The site on this SseB family protein, from a Gammaproteobacteria bacterium, posed a mixed chemical problem. Aromatic and aliphatic side chains lay among acidic residues and exposed backbone, so a binder had to cover nonpolar surface beside groups that are costly to strip of water.

Target sequence: MSTENSIDLNELLNQAHQGELEVDAFMSQFLQTQIFMPVTDPKDSDDSAPIGFQKSDKAVPLTLDTGEGFQVMILFSDPQQSKAFLQGFPEYTGGFIAEVPWMLERLGEGMGFSLNPNNENGIDFDPETVRQLLTLHQKQSQQS

The starting design was a 112-residue nanobody (VHH): EVQLVESGGGLVQAGGSLRLSCVASGIISDRKALAWYRQPPGNERDWVATIDREKKYHADSVKGRFTVSRDNAKNTLYLQMNSLEPEDTATYYCWDIIRGIWGQGTLVTVSS

Here is the predicted structure of the unmutated complex.
């Protein structure tokens, strides 16, 4: 059974790195991929968190301040890409695979993200580029 | 434009203390995540400590002996190293985690 979700994010990133993709083609294909999102174990987080609220709200993604007036969520193309980076953030012992549009809808206003930081295939997305991705996703959803 | 310069290394006897400094030459937000790494002679760089906003993390090998901190007014990251052991001998580097920028390093030698 073939699926339309066969895009390999690592290959997509390599193509973008080598200049083999137009920006619009990259963005359109990226929206059809998945990413690994490191999170804290809710048990290790704030004990004052309300009990009985949505449990998914207690998985806290790793966010870092860029020093340029916005924060980024730290994301990886797969869990193996995260191992060296997360040595420096030992509370981030959990993680899950998420669809890119799902992740984009959970970014706070004015945030960006950094995909595969410190790797050769890494790409940073500032808040303006995130807004462009959200707009593109909304248009694609209306056409389906 | 941002450069990181470490200082404070030197020769110290086992059981002694040193404080390392890392000064940023550009504008750095006081919320930016920064780290210390070390490279023992003939080995790869090992993570030592991270400061992220108000949170501090330390490697198990240095926990209780080393403390990372920063002085926002001086744009400076510190590593206070107490109870030094010969195994702490290394070149110590500060690291701007988001920009991927390393300092030049400062050598710490701990003699027995």
């Amino acid at each position: 059974m073939s699926t339309e979700n066969s895009i390999d994010l690592n290959e997509l990133l390599n193509q973008a790195h080598q200049g083999e993709l137009e920006v619009d083609a990259f963005m359109s294909q990226f929206l059809q991929t998945q990413i690994f999102m490191p999170v804290t174990d809710p048990k290790d987080s704030d004990d004052s968190a309300p009990i009985g609220f949505q449990k998914s709200d207690k998985a806290v993604p790793l966010t870092l301040d860029t020093g340029e007036g916005f924060q980024v969520m730290i994301l990886f193309s797969d869990p193996q890409q995260s191992k060296a980076f997360l040595q420096g953030f030992p509370e981030y012992t959990g993680g899950f695979i998420a669809e890119v549009p799902w992740m984009l809808e959970r970014l706070g206003e004015g945030m960006g993200f950094s995909l595969n930081p410190n790797n050769e295939n890494g790409i940073d997305f500032d808040p303006e580029t995130v807004r462009q991705l959200l707009t593109l996703h909304q248009k694609q959803s209306q056409q389906s | 434009e941002v450069q990181l310069v470490e200082s404070g290394g030197g020769l110290v006897q086992a059981g002694g203390s040193l404080r390392l400094s890392c000064v940023a030459s550009g504008i750095i937000s006081d919320r930016k995540a920064l780290a210390w790494y070390r490279q023992p002679p003939g080995n790869e760089r090992d993570w030592v400590a991270t400061i992220d906003r108000e949170k501090k993390y330390h490697a198990d090998s240095v926990k209780g002996r080393f403390t990372v901190s920063r002085d926002n007014a001086k744009n400076t990251l510190y590593l206070q190293m107490n109870s030094l052991e010969p195994e702490d001998t290394a070149t110590y580097y500060c690291w701007d985690i988001i920009r991927g920028i390393w300092g030049q390093g400062t050598l710490v030698t701990v003699s027995s």

Residues are numbered sequentially along each chain, not by an antibody scheme. All structures, and every gain, loss or lack of change described here, were computed rather than measured. Each trial modified the best design so far, called the template, and was compared with it.

## Trial 1: Tyr57Arg + Ile98Ala

Binder Tyr57, in CDR2, rested on target Pro90 and Glu91, and Ile98, in CDR3, lay against target Leu64. With both replaced, the modelled interaction became far weaker. No reliable binding orientation emerged. Losing two packing surfaces was a plausible cause, but their effects could not be separated.

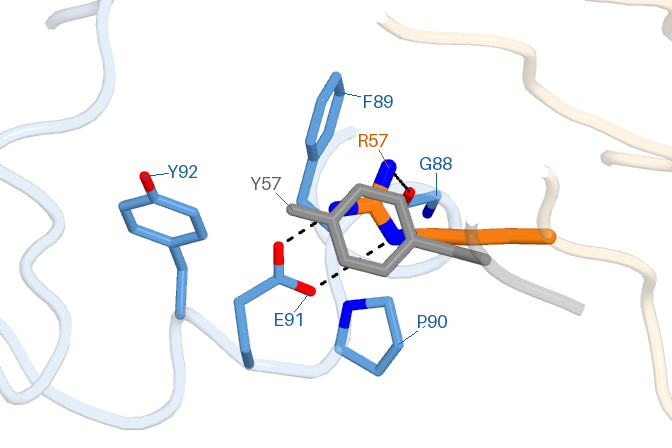
Tyr57Arg, with the old side chain in gray, the new one in orange and target residues Gly88 to Tyr92 in blue. The close-ups each come from a single predicted structure, whose polar contacts are dashed; some don't hold up in repeat predictions, and the text doesn't count them.

## Trial 2: Lys32Tyr + Ile97Gln

In CDR1, Lys32 hydrogen-bonded to the backbone of target Thr66, while CDR3 Ile97 met target Phe85 and Phe89. The variant scored far below the template and could not be placed with confidence. A polar amide probably suited the two phenyl rings poorly, although Lys32Tyr may also have contributed.

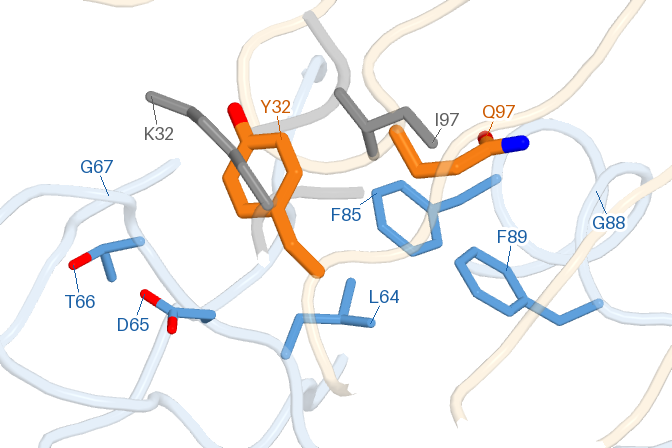
Lys32Tyr and Ile97Gln, with target Thr66, Phe85 and Phe89.

## Trial 3: Ser29Asp + Tyr57Asn

Ser29 of CDR1 only grazed target Gly67, whereas binder Tyr57 covered target Pro90 and Glu91. These substitutions weakened the modelled interaction. Asp29 lay against Gly67 but brought its negative charge near target Asp65, and Asn57 retained only Pro90. Repulsion, reduced packing or both were likely responsible.

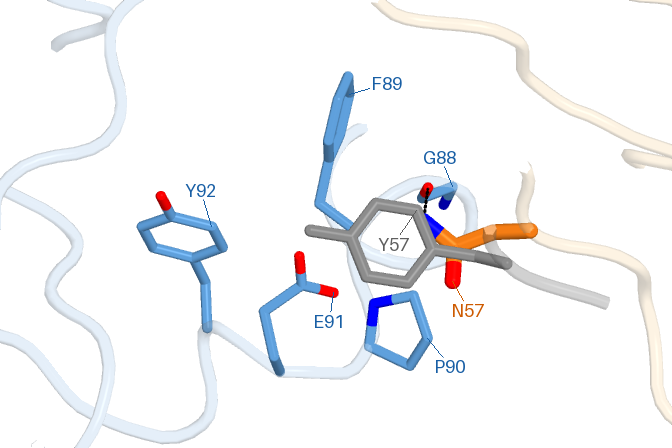
Tyr57Asn, with target Phe89, Pro90 and Glu91.

## Trial 4: Glu54Asp + Gly100Lys

Glu54 of CDR2 had no persistent partner, and Gly100 of CDR3 brushed target Asn118. The pair scored above the template and was carried forward. Lys100 lay along target Pro117 and formed a salt bridge with target Asp124, while Asp54 remained unengaged. Binder Ile98 also gained contact with target Thr66, and binder Trp95 loosened from Asn118. The lysine, offering both a nonpolar stem and a complementary charge, was the likelier contributor, but it was not tested alone.

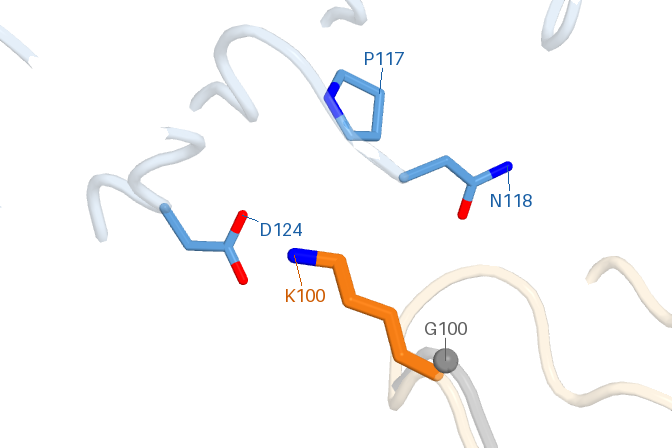
Gly100Lys, with target Pro117, Asn118 and Asp124.

## Trial 5: Asp52Gly + Arg99Leu

Asp52 of CDR2 lightly touched target Thr63, Leu64 and Phe89, and Arg99 of CDR3 formed a salt bridge with target Glu68. The modelled interaction grew much weaker, and no dependable complex was predicted. Leucine could not pair with the carboxylate, and glycine may have made CDR2 too flexible.

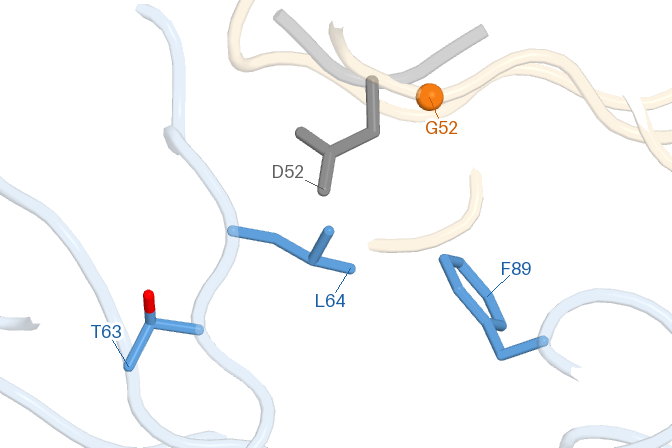
Asp52Gly, with target Thr63, Leu64 and Phe89.

## Trial 6: Asp52Tyr + Trp95Leu

Both binder residues made only marginal contacts, Asp52 with target Thr63, Leu64 and Phe89, and Trp95 with target Asn118. The design scored far below the template. Tyr52 pressed against Thr63 and Leu64 and hydrogen-bonded to the Thr63 backbone, while binder Arg53 lost its own bond there. The contacts did not readily explain so large a drop; Trp95 may have supported the shape of CDR3.

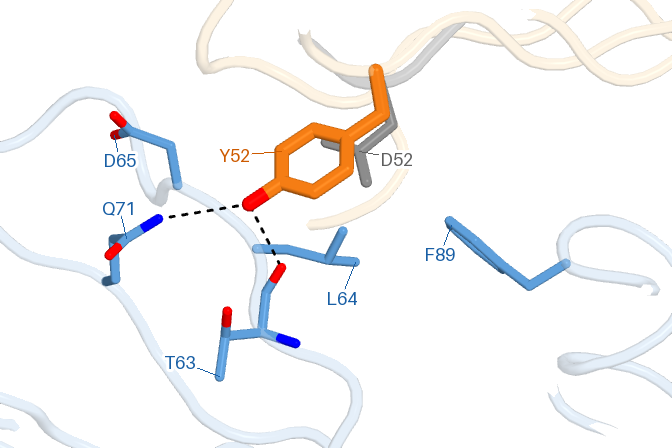
Asp52Tyr, with target Thr63, Leu64 and Phe89.

## Trial 7: Ile98Phe + Arg99Asn

Binder Ile98 sat against target Leu64 and Thr66, and its neighbour Arg99 paired with target Glu68. A much weaker modelled interaction resulted. Phe98 kept the old packing and added target Val72, but Asn99 found no lasting partner. As in trial 5, the lost salt bridge was suspected, although neither trial isolated it.

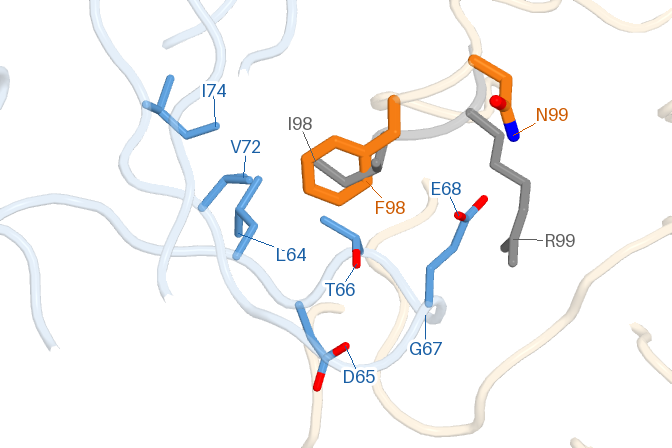
Ile98Phe and Arg99Asn, with target Leu64, Thr66, Glu68 and Val72.

## Trial 8: Tyr57Gly

In the template, binder Tyr57 lay over target Pro90 and Glu91 and hydrogen-bonded to the latter. This single substitution scored far below it. Gly57 merely skimmed target Gly88, and binder Thr50 lost its hydrogen bond to the Gly88 backbone. The tyrosine therefore appeared both to supply packing and to steady neighbouring contacts, consistent with trials 1 and 3.

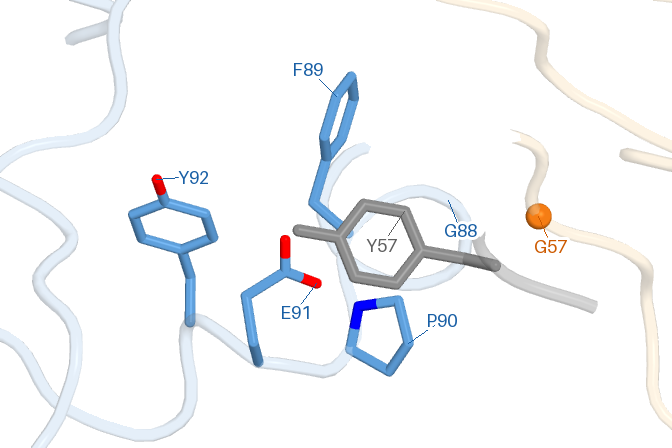
Tyr57Gly, with target Gly88, Pro90 and Glu91.

## Trial 9: Ser29Tyr + Ile97Leu

Binder Ser29 lay just within reach of target Asp65 and Gly67, and binder Ile97 abutted target Phe85 and Phe89. The modelled interaction weakened sharply. Tyr29 made no stable contact, and Leu97 still touched both rings, so the contacts left the loss unexplained.

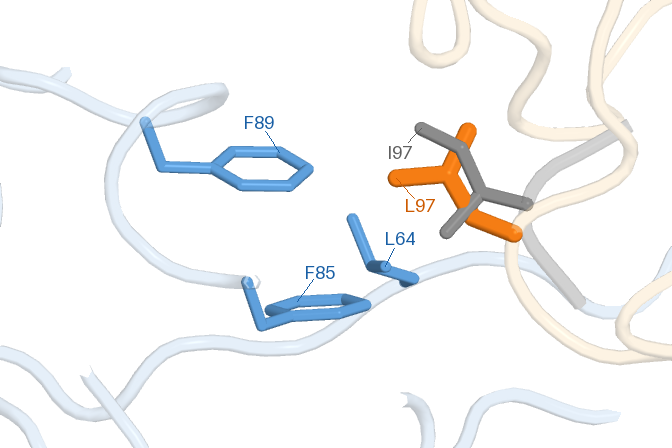
Ile97Leu, with target Leu64, Phe85 and Phe89.

## Trial 10: Ile98Tyr

Binder Ile98 contacted target Leu64 and Thr66. Tyrosine made the modelled interaction stronger, and this variant became the template. Tyr98 left Leu64, kept Thr66 and reached target Val72 and Asp124, while binder Lys32 gained contact with target Gly67. A ring with a polar tip plausibly suited this border between nonpolar and acidic surface.

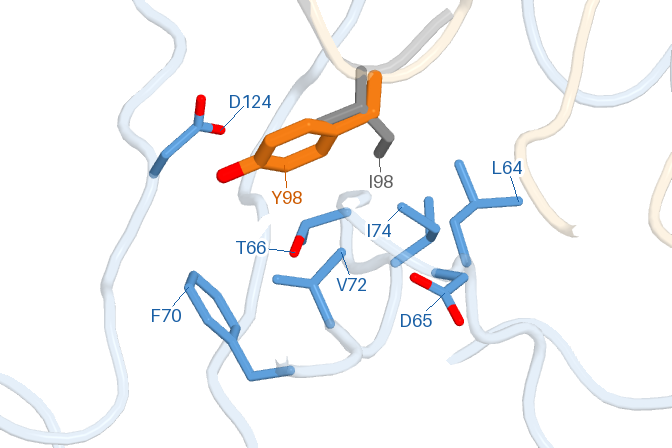
Ile98Tyr, with target Leu64, Thr66, Val72 and Asp124.

## Trial 11: Asp52Asn + Ile97Tyr

Binder Asp52 now rested on target Phe89, and binder Ile97 on both Phe85 and Phe89. Scoring above the template, the variant replaced it. Tyr97 retained both rings, and Asn52 added a hydrogen bond to the backbone of target Thr63. Nearby, binder Ala33 met target Leu64, and binder Arg53 gained a further hydrogen bond to Thr63 and a salt bridge with target Asp65. A neutral hydrogen-bond donor probably suited the acidic surroundings, and aromatic packing may have helped, but neither substitution was tested separately.

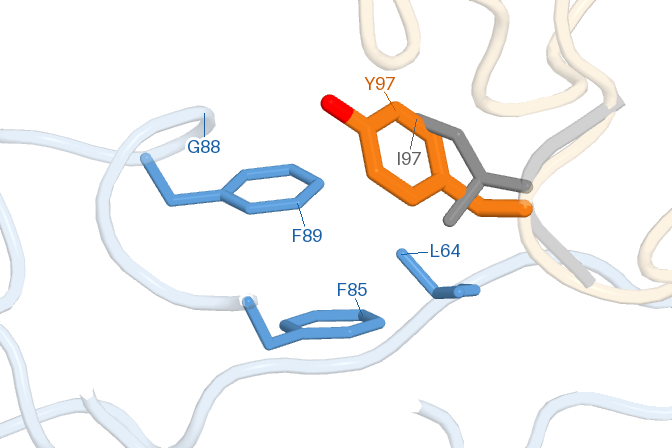
Ile97Tyr, with target Leu64, Phe85 and Phe89.

## Trial 12: Arg31Lys

Arg31 of CDR1 lay against target Asp65 and formed a salt bridge with it. The modelled interaction was essentially unchanged, and the template was retained. Lys31 still touched Asp65, but neither it nor binder Arg53 kept a salt bridge there. New contacts, including a backbone-to-backbone hydrogen bond between binder Ala33 and Asp65, may have compensated.

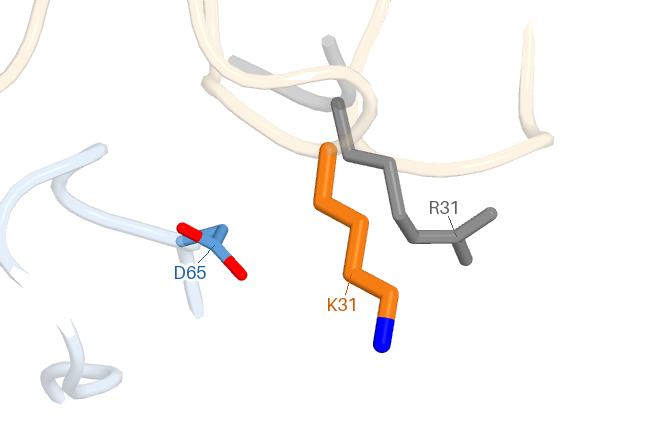
Arg31Lys, with target Asp65.

## Trial 13: Tyr97Trp

Binder Tyr97 was seated against target Phe85 and Phe89. The tryptophan variant scored below the template. Trp97 additionally reached target Leu64 and Gly88, but binder Asn52 shifted from Phe89 to Leu64, and binder Arg53 lost its salt bridge with target Asp65. The larger ring may have displaced its neighbours at a cost exceeding the added packing.

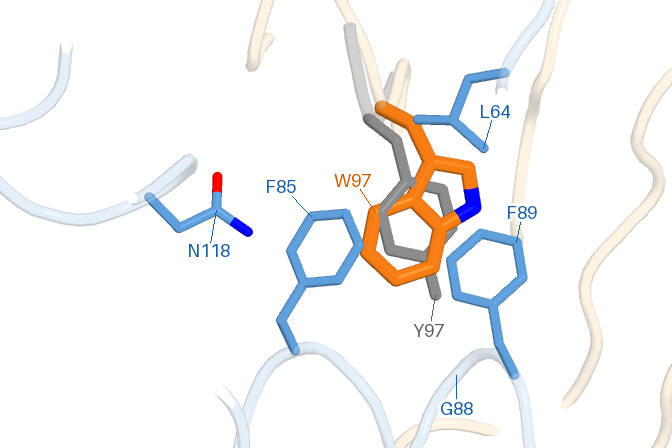
Tyr97Trp, with target Leu64, Phe85, Gly88 and Phe89.

## Trial 14: Ile28Gln + Tyr98Ile

Ile28 of CDR1 had no consistent contact, and binder Tyr98 touched target Thr66 and Val72. The variant scored about level with the template and was not adopted. Ile98 met target Leu64, Asp65 and Thr66. Binder Arg31 gained a salt bridge with target Asp47 and, like binder Arg53, a hydrogen bond to target Ser48, while binder Lys32 lost its bond to Thr66. These rearrangements may have offset the advantage tyrosine showed in trial 10.

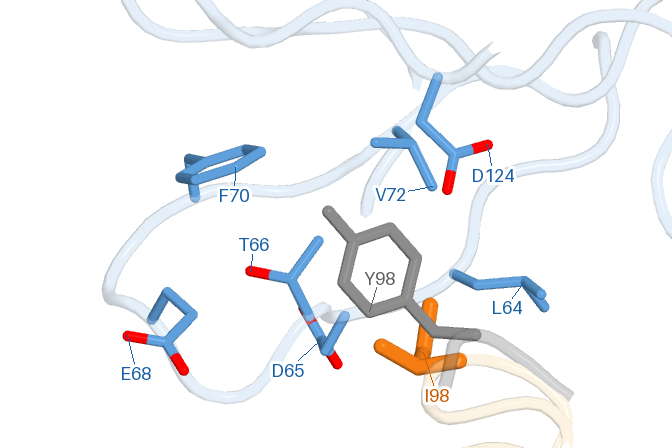
Tyr98Ile, with target Leu64, Asp65, Thr66 and Val72.

## Trial 15: Arg31Gly + Thr50Gln

Binder Arg31 paired with target Asp65, and Thr50 of CDR2 touched target Phe89 and hydrogen-bonded to the backbone of target Gly88. The modelled interaction became much weaker, and the binder's placement was uncertain. Glycine removed a complementary charge, and glutamine may have been too long for the threonine's space; either could account for the loss.

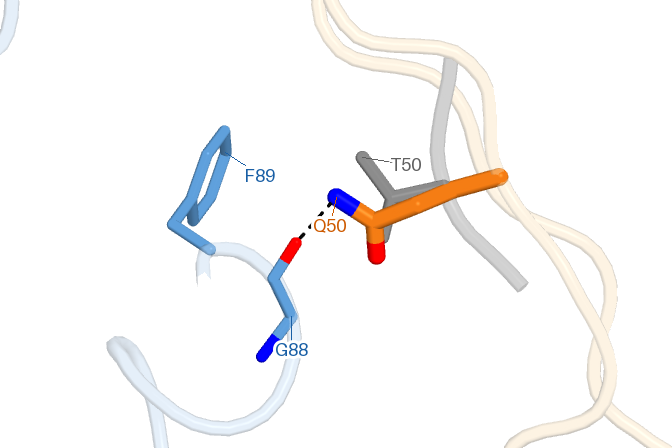
Thr50Gln, with target Gly88 and Phe89.

## Final design and target preferences

The best design came from trial 11 and scored far above the start. It carried Asp52Asn + Glu54Asp + Ile97Tyr + Ile98Tyr + Gly100Lys.

Final sequence: EVQLVESGGGLVQAGGSLRLSCVASGIISDRKALAWYRQPPGNERDWVATINRDKKYHADSVKGRFTVSRDNAKNTLYLQMNSLEPEDTATYYCWDYYRKIWGQGTLVTVSS

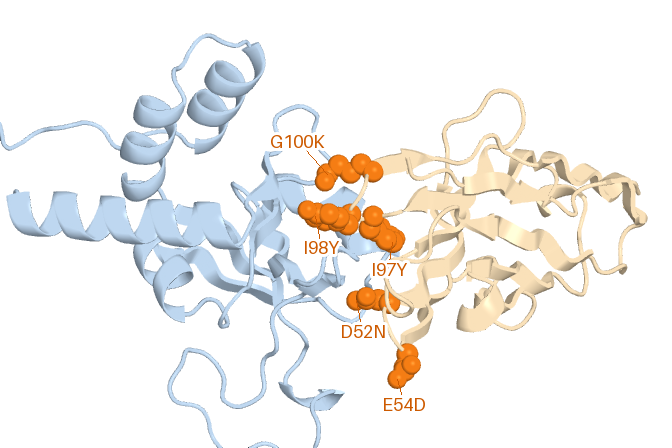
The final complex, with the target in pale blue, the binder in pale orange and the substituted side chains as orange spheres.

The final interface was predicted with confidence. Over the target stretch from Phe85 to Glu91, the predictions favored a binder with tyrosines at 57 and 97, alongside framework Trp47, compact Thr50, neutral Asn52 and Lys55 paired with Glu91. Binder position 98 suited a sizeable packing residue against target Thr66, with tyrosine's advantage over isoleucine apparently depending on context. The favored designs met the other target acids with positive charges: binder Arg31 and Arg53 at Asp65, Arg99 at Glu68 and Lys100 at Asp124. Lysine was tolerated at 31.

The predictions most directly disfavored removing the binder's ring at 57 or enlarging 97 to tryptophan. Paired substitutions also argued, less conclusively, against placing an acid near target Asp65, removing the positive charge at binder positions 31, 32 or 99, or replacing binder Thr50 or Trp95.